# Varying a minibinder against a cyanobacterial DUF1818 protein

The site on this DUF1818 domain-containing protein from Cyanobacteriota posed a mixed chemical problem. A helix, a loop and a strand presented nonpolar side chains among many glutamates, so a binder had to cover greasy surface without stranding charges or backbone groups away from water. Every structure and binding outcome described here was computed, and none was measured.

Target sequence: MERLVKHGEGWRIGWDPEAPNYKGLVGGEDWAFELTESELNDFCRLLLQLAQTMSEMASELMDEEKITCEAESDWLWMEVEGYPSAYTLRLILNQGRCCEGSWVATAVPGLLAAAKSLKVF

Starting binder, 89 residues: SSYEEAQARQRRFFEEAKRLFEEYFPEVLEEDGIELSEEGKEKVRARQEELASIMALFTKESFERLTQPEALKSIIRRFIERYEEEAAQ

Predicted structure:
Amino acid sequence: MERLVKHGEGWRIGWDPEAPNYKGLVGGEDWAFELTESELNDFCRLLLQLAQTMSEMASELMDEEKITCEAESDWLWMEVEGYPSAYTLRLILNQGRCCEGSWVATAVPGLLAAAKSLKVF
Amino acid sequence: SSYEEAQARQRRFFEEAKRLFEEYFPEVLEEDGIELSEEGKEKVRARQEELASIMALFTKESFERLTQPEALKSIIRRFIERYEEEAAQ
Repeated sequence: MERLVKHGEGWRIGWDPEAPNYKGLVGGEDWAFELTESELNDFCRLLLQLAQTMSEMASELMDEEKITCEAESDWLWMEVEGYPSAYTLRLILNQGRCCEGSWVATAVPGLLAAAKSLKVF
Repeated sequence: SSYEEAQARQRRFFEEAKRLFEEYFPEVLEEDGIELSEEGKEKVRARQEELASIMALFTKESFERLTQPEALKSIIRRFIERYEEEAAQ
């Protein structure tokens, strides 16, 4: 896995295989926190799961209802809230670290595309 | 683990949504005076099961709101209307 750093308006995501412990990074424009490899892998996997769920809801329910969906692993809790076409993302790290991040709806498509391009897992 | 607890909650929501669809689908047919062929019933049930898998990931608040009888019956009526429109073409 080679080093990868991507960013856009309101988001960034990084992978550094040479880092000794925290190989991953996620954040916004003026905040970020480091992730272990397991945490970054779970972040990408859960984000893809939640995005797929929102996409499937669009085909079944239309965009008339604002909904909130959640997914978690042993390392992370993640939540999306809004409509299939525009939803926010929230991340909380489970292991007692006081780390919570959120992305506005306009940041999510770019972050999702970048997460899909990662070869961490 | 929190992952195992989340999977257990998702399974409970899926099964509860399926049970409520099974309870309310015949009620909607009776209330609205709708007759569907066996093929039509199976197609509407398939859409219900797909939605149940989506609802398994809802928060508790969203799940409870969308499974209230009036909300869920409105969704069922929409599925029936879409089937009937497709069948009329």

Each step was compared with the current lead, the best design up to that point. Target residues are always labelled as such; all others belong to the binder.

## Step 1: S74K and F79I

In helix 4, S74 had no lasting partner and F79 only grazed target E60. Together, S74K and F79I rendered the binder far more potent in the prediction, and this variant became the current lead.

K74 formed a salt bridge with target E64, I79 settled against target E60, and R47 gained a salt bridge to target E56. Charge pairing and a better fit may both have helped, but neither mutation was tested alone.

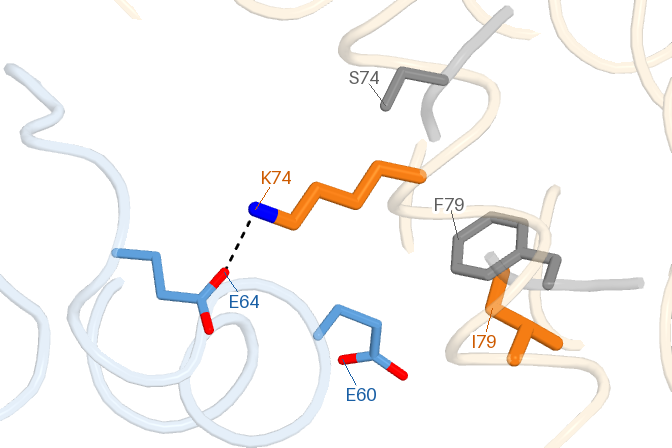
S74K and F79I near target E60 and E64, with old side chains in gray, new ones in orange and target residues in blue. In every panel, a dashed line is a polar contact in that particular model; some don't hold up in repeat predictions, and the text doesn't count them.

## Step 2: F58W

F58, in the loop after helix 2, nestled against target M57, I67 and C69. As a result of F58W, predicted affinity decreased sharply. Tryptophan reached the same residues, while R82 lost its bonds to target S59 and E60. The larger ring may have fitted this nonpolar patch poorly and shifted the binder.

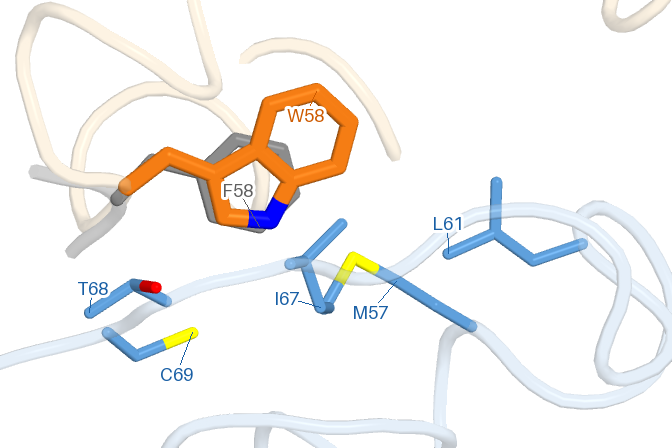
F58W with target M57, L61, I67, T68 and C69.

## Step 3: L51V and S62Q

L51 in helix 2 lay against target E60, and S62 in helix 3 hydrogen-bonded to the backbone of target T68. The L51V/S62Q variant was predicted to bind far worse. No reliable binding geometry emerged, so contacts could not explain the loss, and neither mutation could be singled out.

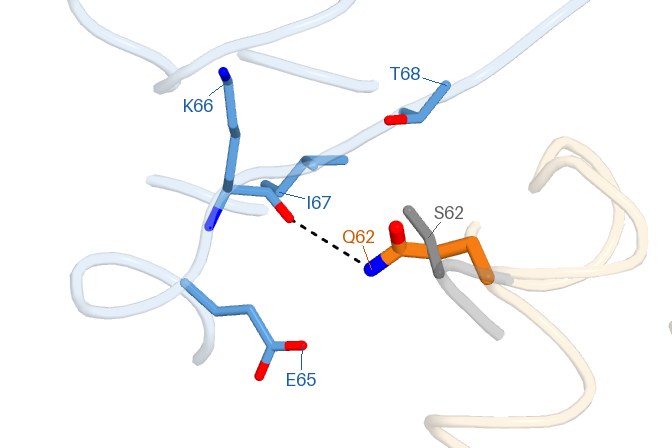
S62Q with target E65, K66, I67 and T68.

## Step 4: L66W

L66 in helix 3 touched target E65 and I67. Given L66W, the expected binding was diminished. Tryptophan kept those neighbours and added target L61, but R78 and I79 came away from target E60, and R82 lost its hydrogen bond to target S59. The added bulk plausibly disturbed the seating of helix 4.

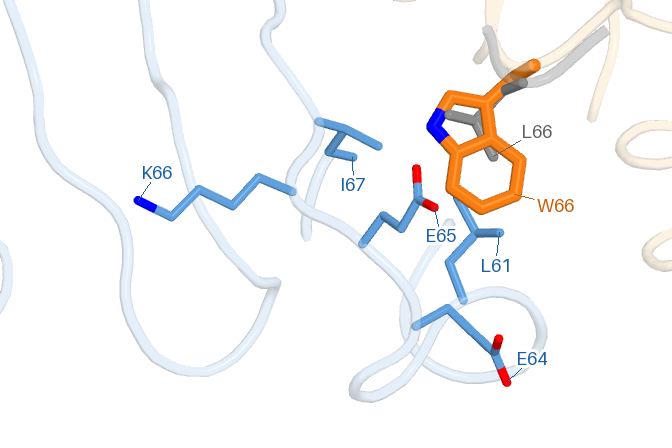
L66W with target L61, E64, E65, K66 and I67.

## Step 5: L57S

At the end of helix 2, L57 leaned on target Q49 and T53 and shared a backbone-to-backbone hydrogen bond with target E70. L57S tended to leave modelled binding alone, and it was not kept. Serine gave up the side-chain packing but preserved the backbone bond, suggesting that the main chain mattered more here.

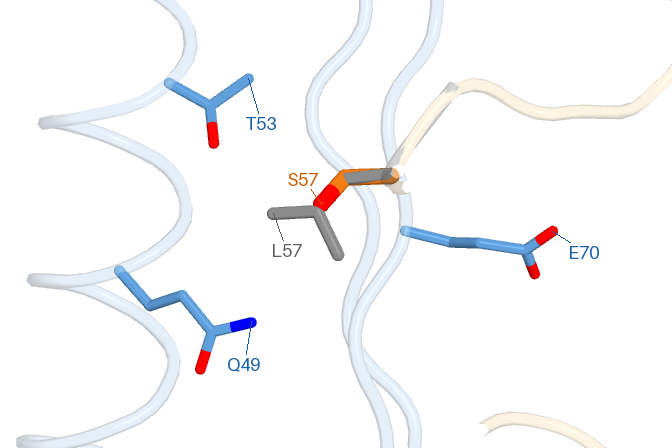
L57S with target Q49, T53 and E70.

## Step 6: R47Y

R47 in helix 2 formed salt bridges with target E56 and E60 and hydrogen-bonded to the former's backbone. The computed effect of R47Y was that binding got much weaker. Tyrosine found no stable partner, and I75 and R78 also lost contacts. A neutral ring apparently could not replace a positive charge between acidic side chains.

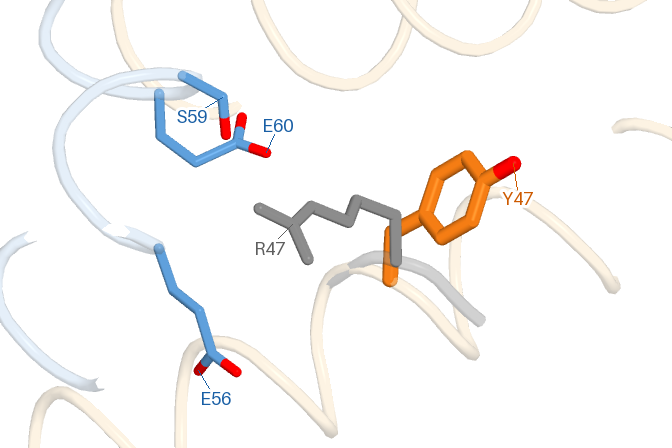
R47Y with target E56, S59 and E60.

## Step 7: L51K and S62Q

In the current lead, L51 still met target E60 and S62 the backbone of target T68. L51K with S62Q rendered the binder far less potent in the prediction. Again the complex could not be placed reliably. S62Q, shared with step 3, may have been too long for serine's backbone bond, though losing leucine could equally explain both results.

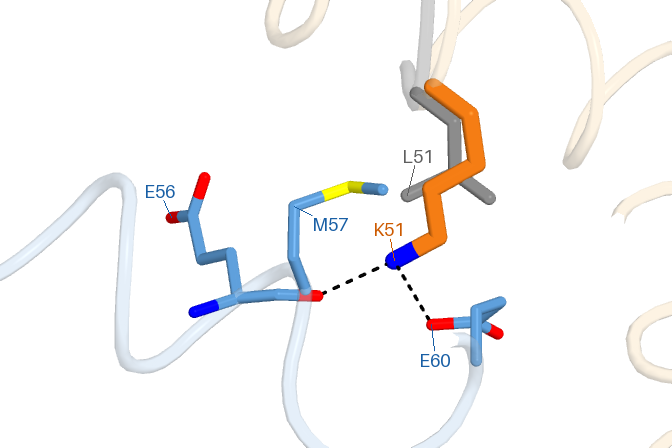
L51K with target E56, M57 and E60.

## Step 8: L57M and F58Y

L57 rested on target Q49 and T53, while F58 covered target M57, I67 and C69. As a result of L57M and F58Y, modelled affinity decreased steeply.

Methionine preserved leucine's contacts, but Y58 lost target M57, and R47 lost its salt bridge to target E56. A hydroxyl poorly suited to the nonpolar patch seemed the likelier cause, although F58Y was not isolated.

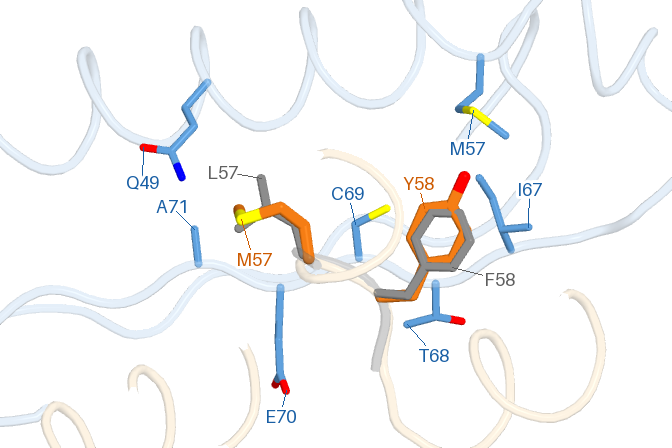
L57M and F58Y with target Q49, M57, I67, C69 and E70.

## Step 9: L66R and R82W

L66 contacted target E65 and I67, while R82 in helix 4 hydrogen-bonded to target S59 and paired with target E60. The L66R/R82W variant was expected to bind far worse.

R66 turned to target L61, W82 made no persistent contact, and T59 lost a hydrogen bond to the backbone of target T68. Either mutation could have been responsible, through a charge near nonpolar surface or the removal of a polar partner.

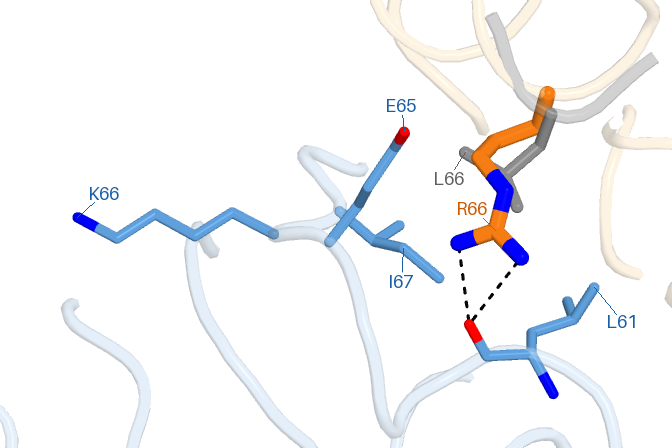
L66R with target L61, E65, K66 and I67.

## Step 10: Y3H

Y3 in helix 1 lay across target E72 and S73. Given Y3H, the expected binding was essentially unaltered, and the current lead stood. Histidine stayed against target S73 and hydrogen-bonded to the backbone of target E72, perhaps an even trade of packing for a polar contact.

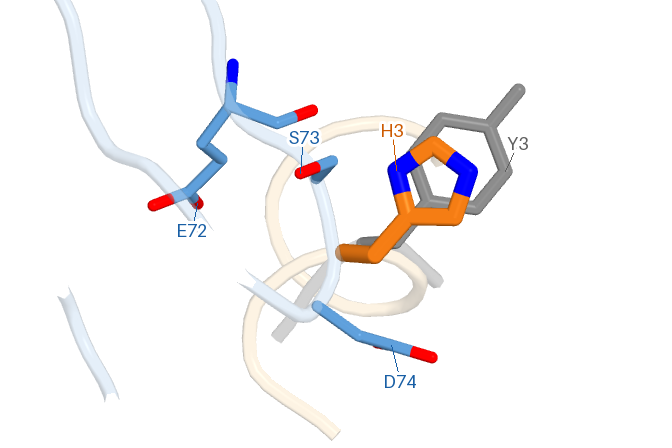
Y3H with target E72, S73 and D74.

## Step 11: I54Y

I54 in helix 2 sat against T53, E56 and M57 of the target helix. I54Y improved modelled binding and was carried forward into the current lead.

Tyrosine retained those contacts and also reached target Q52, to which it hydrogen-bonded, while binder M55 came into contact with target M57. The ring probably covered more of the helix while delivering its hydroxyl to a polar neighbour.

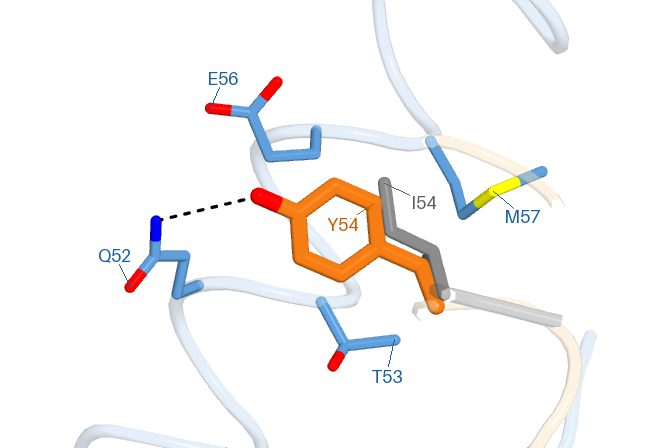
I54Y with target Q52, T53, E56 and M57.

## Step 12: R82N

R82 now touched target S59 and formed a salt bridge with target E60. The predicted effect of R82N was that binding got neither stronger nor weaker, so arginine stayed. Asparagine hydrogen-bonded to target E60 and the backbone of target S59, though I75 lost its packing. Neutral hydrogen bonds seemed an adequate substitute for charge here.

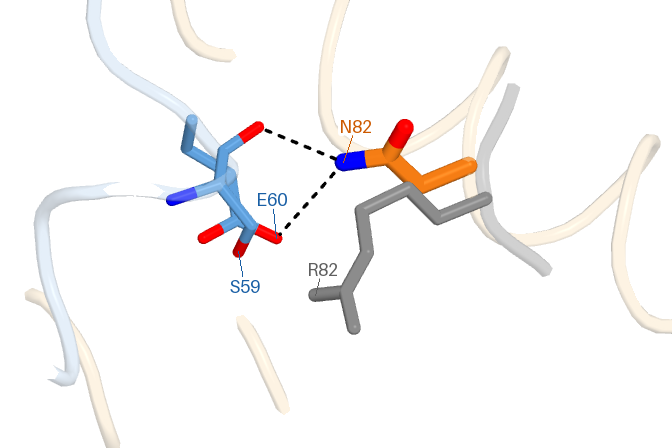
R82N with target S59 and E60.

## Step 13: R78Y

R78 in helix 4 ran alongside target E60 and M62. R78Y rendered the binder neither more nor less potent in the prediction and was not retained. Tyrosine covered the same residues and added a hydrogen bond to target E64. This position probably supplied contact surface that either side chain could provide.

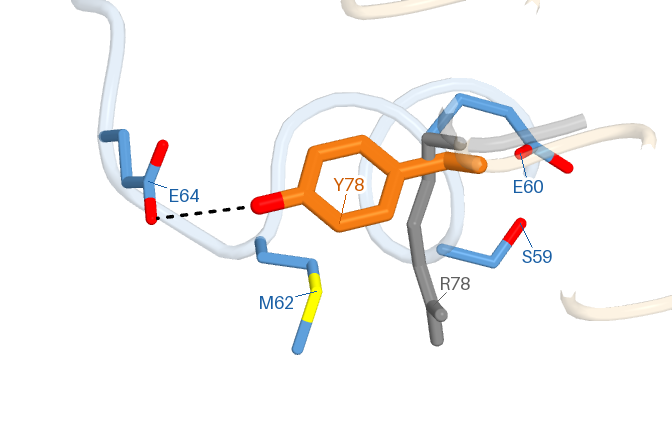
R78Y with target S59, E60, M62 and E64.

## Step 14: K74N and R82H

K74 and R82 formed salt bridges with target E64 and E60, respectively. After K74N and R82H, computed affinity held, and the current lead was unchanged.

N74 had no regular partner, whereas H82 touched target S59 and hydrogen-bonded to target E60. The lysine's salt bridge thus looked dispensable in this setting, which hinted at a role for F79I in step 1 without establishing it.

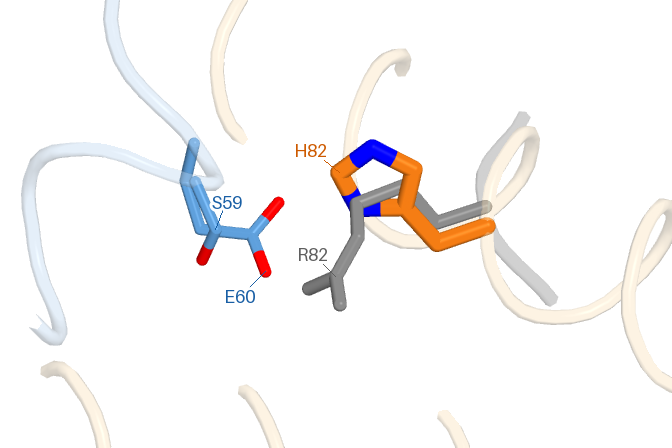
R82H with target S59 and E60.

## Step 15: L57Y and I75M

The L57 side chain touched target Q49, and I75 in helix 4 met target E60 and L61. The L57Y/I75M variant was predicted to bind about equally and was set aside. Y57 added target A71, while M75 lost target L61. The mutations may each have been neutral, or their effects may have cancelled.

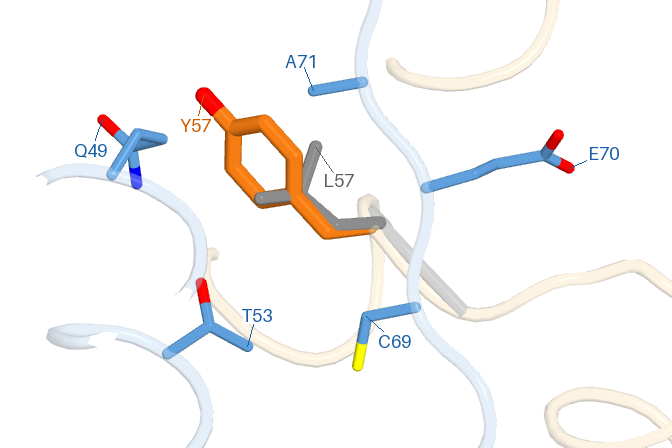
L57Y with target Q49, T53, C69, E70 and A71.

## Step 16: Y3K

Y3 rested on target E72 and S73, with its backbone hydrogen-bonded to the former. Given Y3K, the expected binding was about the same, and tyrosine remained. Lysine kept only the contact with target S73. Together with Y3H, this suggested that the interface depended little on this side chain.

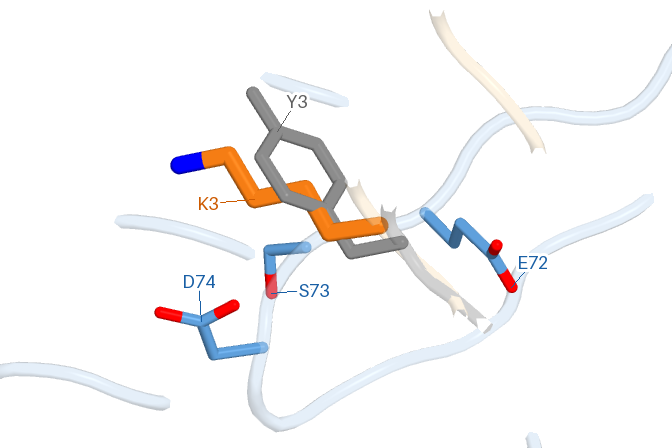
Y3K with target E72, S73 and D74.

## Step 17: L57Y

L57 contacted target Q49 and maintained its backbone bond with target E70. On its own, L57Y tended to leave predicted binding where it was, and it was not adopted. Tyrosine kept these interactions and again reached target A71. Leucine, serine and tyrosine probably performed alike because all preserved the backbone pairing.

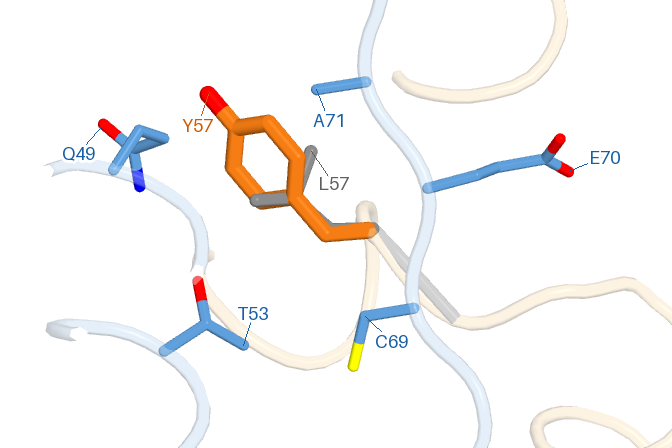
L57Y with target Q49, T53, C69, E70 and A71.

## The final lead: I54Y, S74K and F79I

The best design was the variant from step 11. It was predicted to bind far better than the start, and its interface was modelled with confidence.

Final sequence: SSYEEAQARQRRFFEEAKRLFEEYFPEVLEEDGIELSEEGKEKVRARQEELASYMALFTKESFERLTQPEALKKIIRRIIERYEEEAAQ

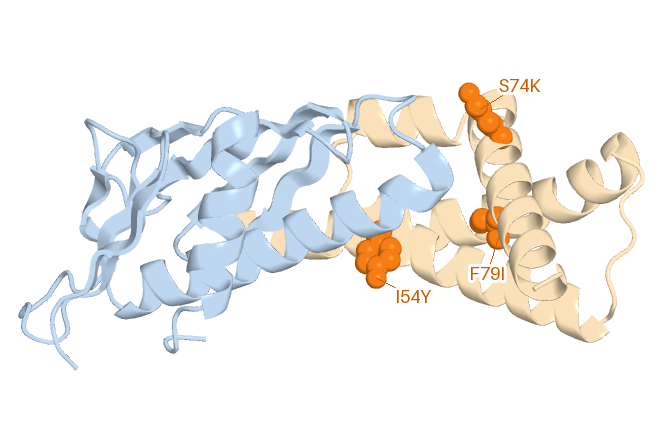
The whole final complex, with the target in pale blue, the binder in pale orange and the I54Y, S74K and F79I side chains as orange spheres.

## What this target wants from a binder

The predictions favored phenylalanine at binder position 58 on the nonpolar patch of target M57, I67 and C69, arginine at 47 between target E56 and E60, and tyrosine at 54 reaching target Q52. They also favored I79 and K74 as a pair, although the lysine later appeared replaceable. Along the target strand, the best design used the backbones of L57 and T59 and the small hydroxyl side chain of S62 to hydrogen-bond to the main chain of target E70 and T68.

Binder positions 3, 57 and 78 tolerated quite different side chains without gain, and position 82 accepted neutral hydrogen-bonding residues. The predictions argued against tryptophan at 58 or 66 and against trading the charge at 47 for a ring. F58Y, L66R, R82W, S62Q and replacements of L51 were tested only in pairs, but those pairs fared poorly enough to favor keeping F58, leucine at 51 and 66, serine at 62 and a polar side chain at 82.